Interviewer: The target is the sulfur carrier subunit of molybdopterin synthase from Alphaproteobacteria: MPETTRTLHILYFAWLRERVGRSEEELDVPDRVRTVADLIEHLASRDVAHETAFQNRRTVRCAVNQEFAHPLTELQTGDEVAFFPPVTGG

The starting binder is a nanobody: QVQLVESGGGLVQAGGSLRLSCAASGSVDSIDDVGWYRQAPGKERELVAAINSESGETYYADSVKGRFTISRDNAKNTVYLQMNSLKPEDTAVYYCAALDYDVWKIYWGQGTQVTVSS

This is the structural model for those sequences.
């Protein structure tokens, strides 16, 4: 088990919410989960619902603390991480 | 599989410039995001700069804004980090990283040493 963790508040919108089966969760992730991309892989490996939700990772967008985030953006304890489909119209 | 090869590191005096290169080879069609990280001994790795190849959108850490510029040469599958006004605190091993969207994997280069002397 990891000795150090990062606590994140995760929000799911639209078809991601439907596939995961919940709108939000609080999750402790290992310290090695440092980027948004790491988080997506970590979430996708948790169970079949998450695997299905993140199956087409190209169609997943992310915001950290309500600002659009780069997949290589690093995460901090207490961050709110939202996952959603690409926005049409702008 | 994707291989990343960094080059351009070295020893430079404070105030000088270096240009790092990250050449990607292999199955590069699905590489959309490339970033440069750095890690000094005993310190945490930090993301210095990143670029998305489709949109051209860039990211810079506050500590390097105005001094470093990331760019991409799509014809050569190469990403550059132009580092100007270098400071001793920029001394680190610099790593290129690329995100492959098809397999959702981050590929890492071997790193190139940058040493800035006062």
């Amino acid at each position: 088990m990891p000795e150090t963790t990062r606590t994140l508040h995760i929000l799911y919108f639209a078809w991601l919410r439907e596939r995961v089966g919940r709108s939000e969760e609080e999750l402790d992730v290992p310290d090695r989960v440092r980027t948004v991309a790491d988080l997506i892989e970590h979430l996708a490996s948790r169970d079949v619902a998450h695997e299905t939700a993140f199956q087409n990772r190209r169609t997943v967008r992310c915001a950290v603390n309500q600002e659009f985030a780069h997949p290589l953006t690093e995460l901090q304890t207490g961050d709110e991480v939202a996952f959603f489909p690409p926005v049409t119209g702008g | 599989q994707v291989q990343l090869v960094e080059s351009g590191g070295g020893l430079v005096q404070a105030g000088g410039s270096l240009r790092l290169s990250c050449a990607a080879s292999g199955s590069v069609d699905s590489i959309d995001d490339v970033g440069w990280y750095r890690q000094a001994p005993g310190k945490e790795r930090e993301l210095v700069a990143a670029i998305n190849s489709e949109s051209g959108e860039t990211y810079y850490a506050d500590s390097v804004k105005g001094r470093f510029t990331i760019s991409r040469d799509n014809a050569k599958n190469t990403v550059y980090l132009q580092m100007n006004s270098l400071k001793p605190e920029d001394t680190a091993v610099y790593y290129c990283a690329a995100l492959d969207y098809d397999v959702w994997k981050i590929y890492w280069g071997q790193g190139t040493q940058v040493t800035v002397s006062s």

Where do they meet?

Designer: Numbering each chain sequentially, the nanobody covers target helix residues A37, I40, E41, R57 and R58, and the target loop from H70 to E74. CDR3 lies against the helices and reaches that loop, which CDR1, CDR2 and the framework also touch. All structures and binding changes here are computed, with no measurement to confirm them.

Interviewer: With that nanobody as the template, what does D33E in CDR1 do?

Designer: It is expected to hurt. Binder D33 hydrogen-bonds to target H70 and rests against H70 and P71. With glutamate, the complex cannot be modelled reliably. The charge is unchanged, so the extra length may be the problem.

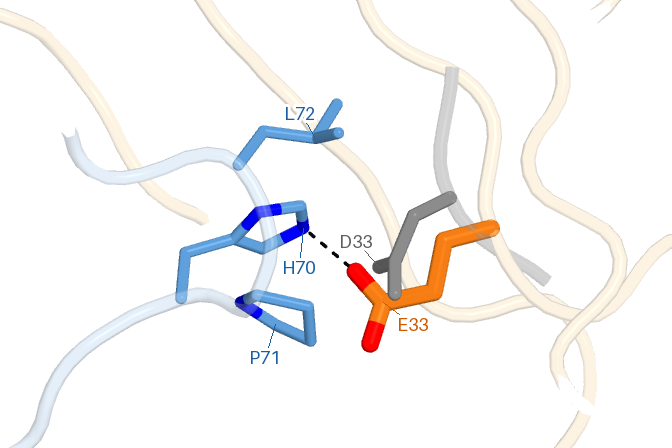
D33E near target H70, P71 and L72, with the old side chain gray, the new one orange and target residues blue. Only one of the repeated predictions is pictured each time, with dashes for its possible hydrogen bonds; the text follows the consensus of the predictions, so the two can differ.

Interviewer: What about L99F in CDR3?

Designer: A predicted loss. The leucine sits against target A37 and P71, while the phenylalanine candidate has no dependable placement. A rigid ring may fit poorly there.

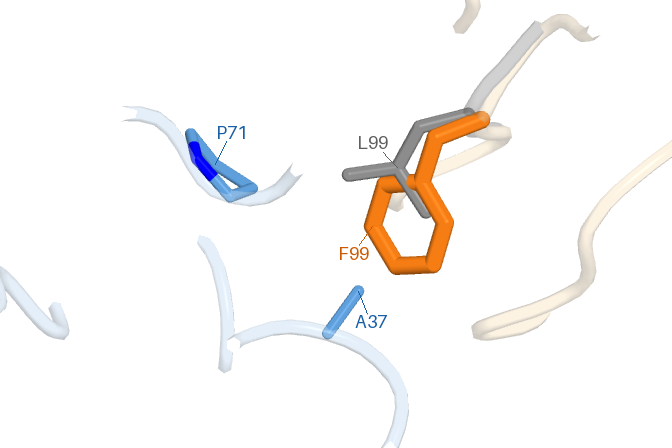
L99F laid onto the template's pose, with target A37 and P71.

Interviewer: And N52L in CDR2?

Designer: That is expected to reduce affinity. Binder N52 only grazes target H70, and the leucine candidate's position is uncertain, so the contacts offer little explanation.

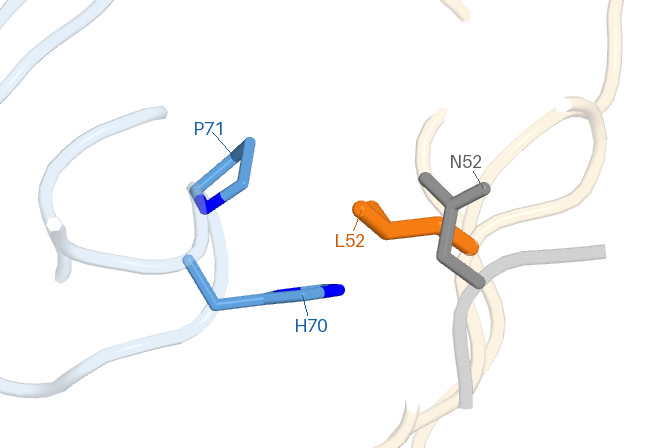
N52L beside target H70 and P71.

Interviewer: How does S53L/V103P, in CDR2 and CDR3, fare?

Designer: It brings a large predicted gain and becomes the template. Neither position keeps a contact with the target, before or after. Proline might steady CDR3 next to binder W104, but that is conjecture, and neither replacement can be credited alone.

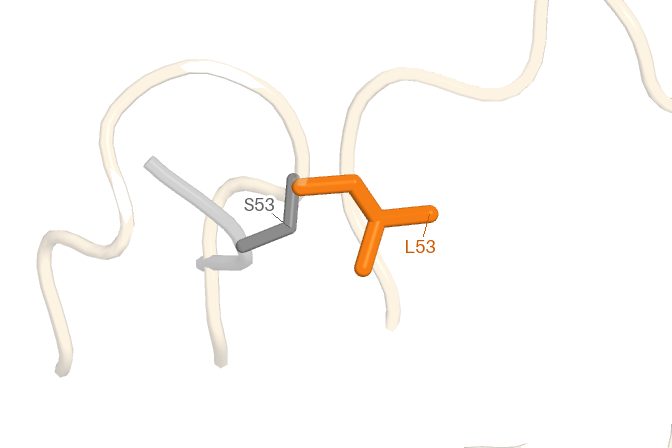
S53L, with no target residue near enough to draw.

Interviewer: What happens with W104Q in CDR3?

Designer: It is expected to hurt. The tryptophan hydrogen-bonds to the backbone of target A37 and lies against A37, I40, E41 and R57. Glutamine keeps that bond and adds one to E41, but gives up I40 and R57. The template's salt bridge from binder E54 to target R58 also goes. An added hydrogen bond seemingly cannot replace the broad ring.

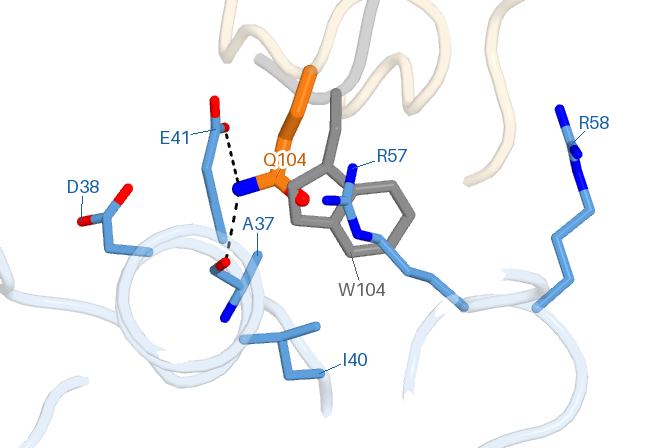
W104Q among target A37, D38, I40, E41, R57 and R58.

Interviewer: And D33S in CDR1?

Designer: This is expected to enhance affinity, and it joins the template. Serine keeps the hydrogen bond to target H70 without pressing against it as aspartate does. Taken with the glutamate result, this suggests that a smaller or uncharged side chain suits the position.

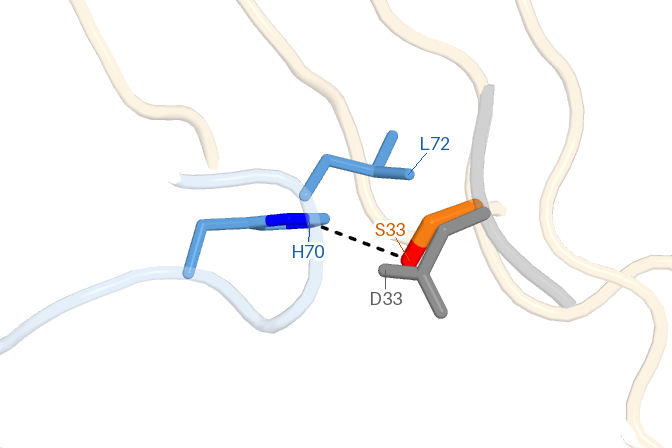
D33S with target H70 and L72.

Interviewer: What does E54D in CDR2 give?

Designer: A predicted gain, so it is carried forward. Both acids form a salt bridge with target R58, and the shorter one may hold it with less flexibility to give up. Meanwhile, the hydrogen bond to target H70 passes from binder S33 to N52, which could also contribute.

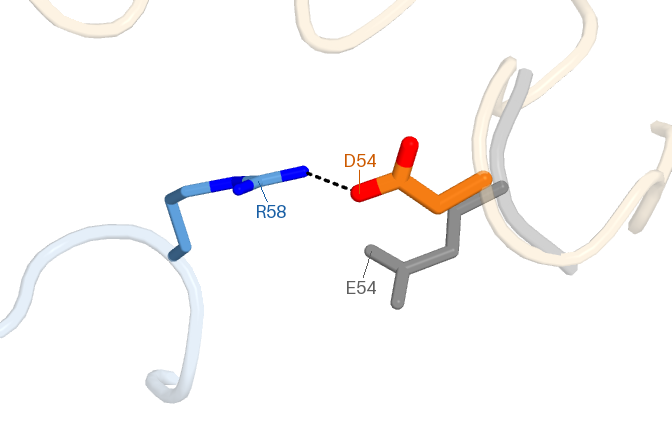
E54D beside target R58.

Interviewer: How about L99K in CDR3?

Designer: The predicted loss is large. In this template, leucine touches target A37, P71 and L72. Lysine keeps the first two but loses L72, and binder N52 loses its bond to target H70. Placing a charge in this nonpolar patch is probably costly.

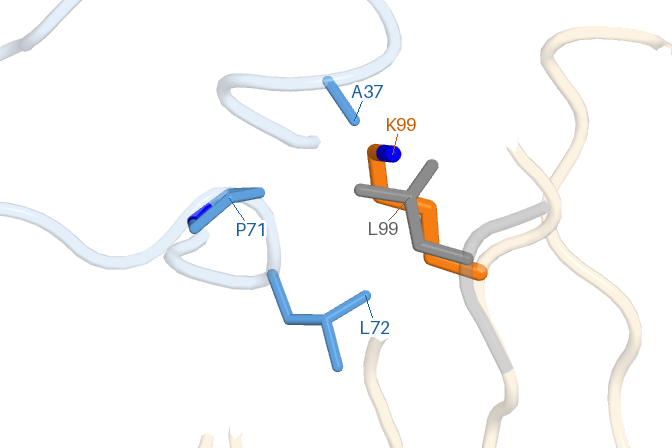
L99K with target A37, P71 and L72.

Interviewer: And L99M at the same position?

Designer: It is expected to reduce affinity sharply, and no trustworthy arrangement of the complex emerges. Methionine is nonpolar, so that property alone seems insufficient. With phenylalanine and lysine also behind, I infer that leucine's compact, branched shape matters against target A37, P71 and L72.

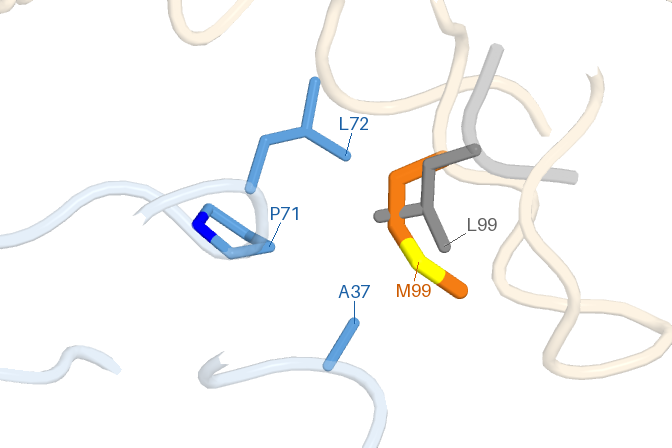
L99M with target A37, P71 and L72.

Interviewer: What comes of D32S in CDR1?

Designer: A predicted loss. Binder D32 forms a salt bridge with target R58, whereas serine makes no lasting contact. Binder Y101 gains a hydrogen bond to R58, and the bond to target H70 moves from binder N52 to S33, but these apparently do not make up for the missing charge pair.

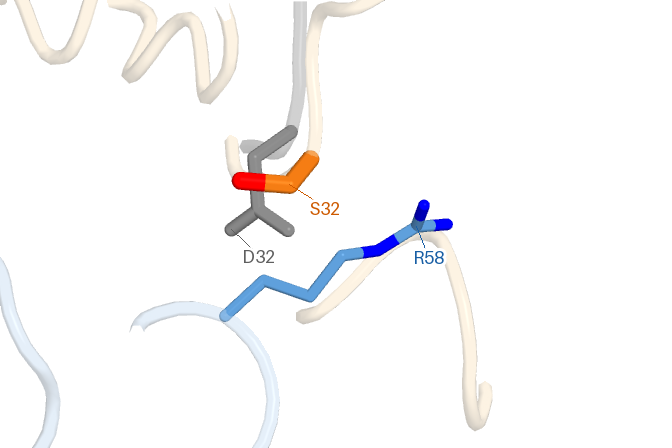
D32S beside target R58.

Interviewer: Take Y101E/I106W, both in CDR3.

Designer: That pair is expected to hurt badly. In the template, binder Y101 leans on target R58, and binder I106 on target T35 and L72. The candidate cannot be placed with confidence. Losing the tyrosine ring or crowding in a tryptophan could each be responsible, and their effects cannot be separated.

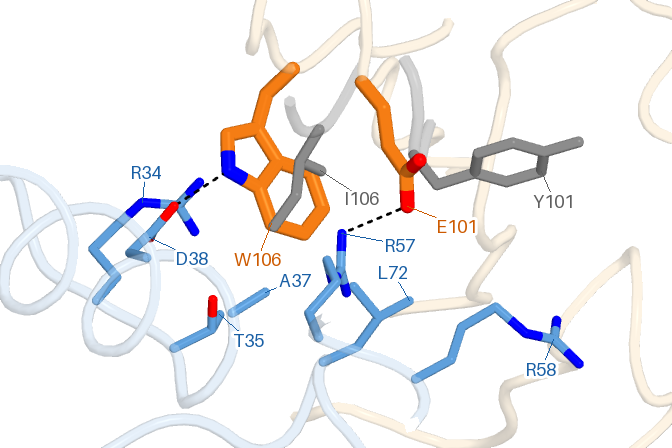
Y101E/I106W with target R34, T35, A37, D38, R57, R58 and L72.

Interviewer: What about D32E in CDR1?

Designer: It is expected to reduce affinity. Glutamate retains the salt bridge and even adds packing against target R58, while the bond to target H70 shifts from binder N52 to S33. Considering serine too, the position seems to need both aspartate's charge and its short reach.

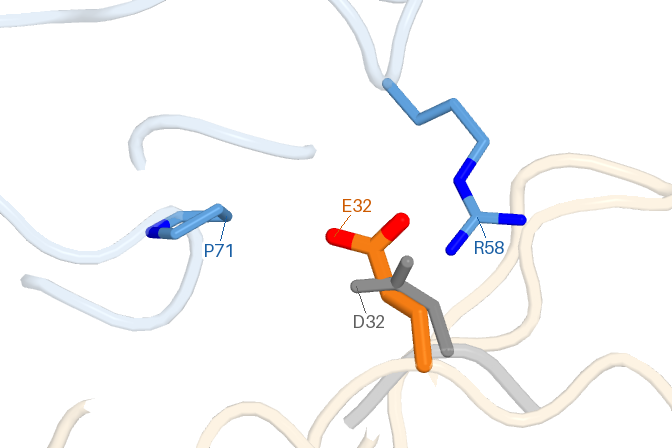
D32E near target R58 and P71.

Interviewer: And D54T in CDR2?

Designer: The prediction is a loss. Threonine hydrogen-bonds to target R58 in place of the salt bridge, probably a poorer match for a positive side chain. Binder S33 again takes over the bond to target H70 from N52.

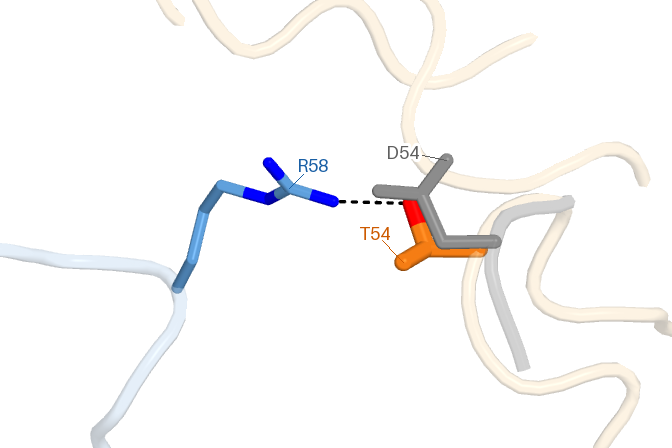
D54T beside target R58.

Interviewer: How does D54N compare with the template?

Designer: It too is expected to hurt. Asparagine is about aspartate's size but neutral, and it hardly reaches target R58. Binder W104 gains contact with R58, binder Y37 stops packing against target L72, and the H70 bond moves to binder S33. The variants at 54 together point to a short acid.

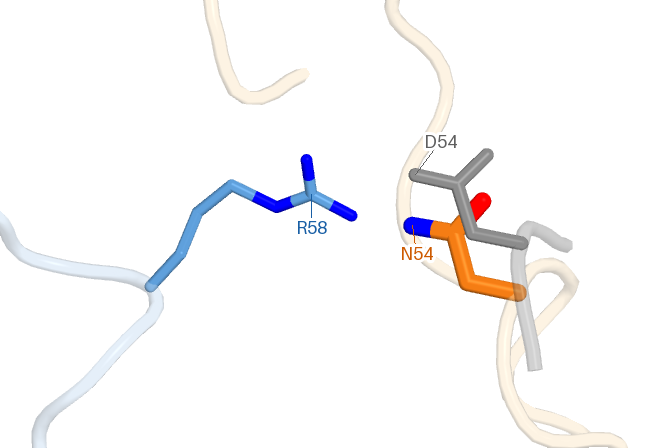
D54N beside target R58.

Interviewer: What does V34F in CDR1 do?

Designer: Predicted binding is essentially unchanged, so the template keeps valine. Either side chain merely brushes target L72, which may be why the added bulk matters little.

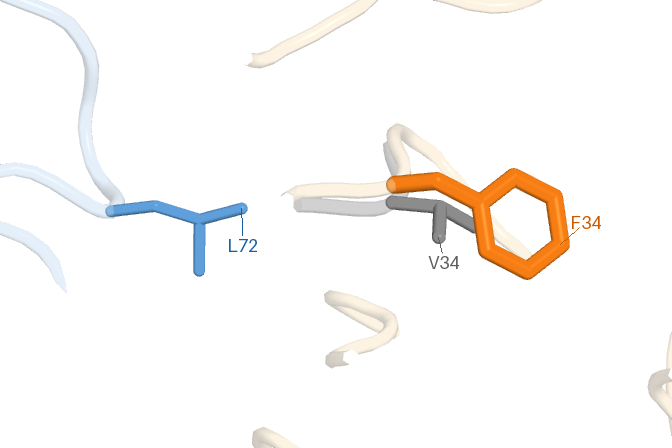
V34F near target L72.

Interviewer: And Y59D in CDR2?

Designer: A predicted loss. The tyrosine lies against target H70, which aspartate scarcely touches. Binder W104 picks up target R58, and binder S33 replaces N52 as the hydrogen-bond partner of H70. The ring probably gives the histidine a surface that a small acid cannot.

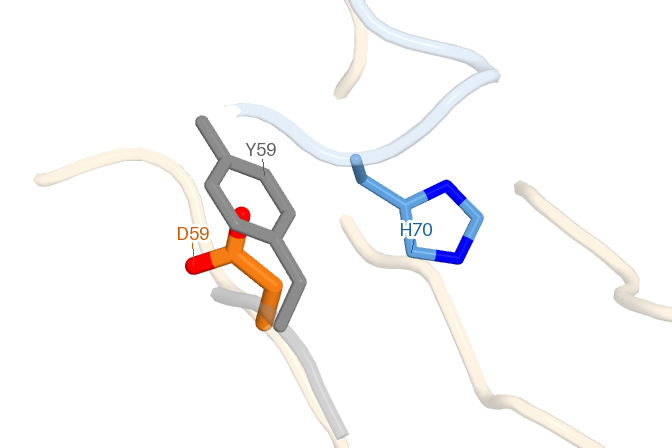
Y59D beside target H70.

Interviewer: Which candidate is best overall?

Designer: The one carrying D33S/S53L/E54D/V103P, a large predicted gain over the start, with a confidently modelled interface. Its sequence is: QVQLVESGGGLVQAGGSLRLSCAASGSVDSIDSVGWYRQAPGKERELVAAINLDSGETYYADSVKGRFTISRDNAKNTVYLQMNSLKPEDTAVYYCAALDYDPWKIYWGQGTQVTVSS

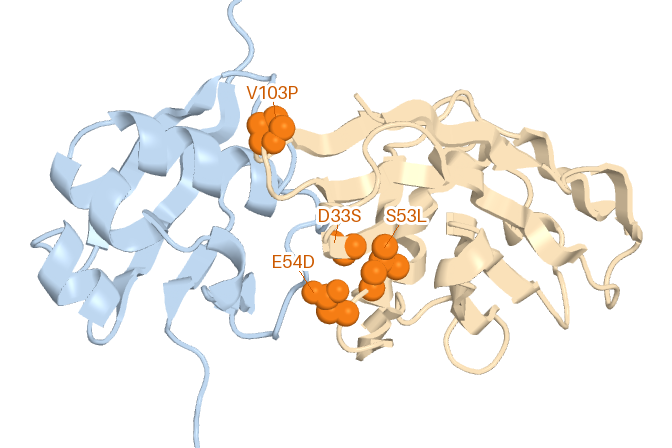
The final complex, with the target pale blue, the binder pale orange and side chains that differ from the start as orange spheres.

Interviewer: So what does this target want from a binder?

Designer: The predictions favor short acids at binder positions 32 and 54, both paired with target R58, with binder Y101 alongside. They favor closely fitted nonpolar side chains in CDR3: leucine at 99 against target A37, P71 and L72, and tryptophan at 104 across target A37, I40 and R57. Binder I106 and framework residues Y37 and L47 add cover around target L72.

Near target H70, they favor a small serine at binder position 33, a hydrogen-bonding asparagine at 52 and a tyrosine ring at 59. S53L/V103P is best kept as a pair, although neither residue holds a direct contact.

They argue against lengthening or neutralizing either aspartate, putting phenylalanine, lysine or methionine at 99, trading the rings at 59 or 104 for smaller polar groups, and introducing N52L or Y101E/I106W. Even replacements that preserve charge or add a contact can be expected to hurt, so length and shape appear to count as well.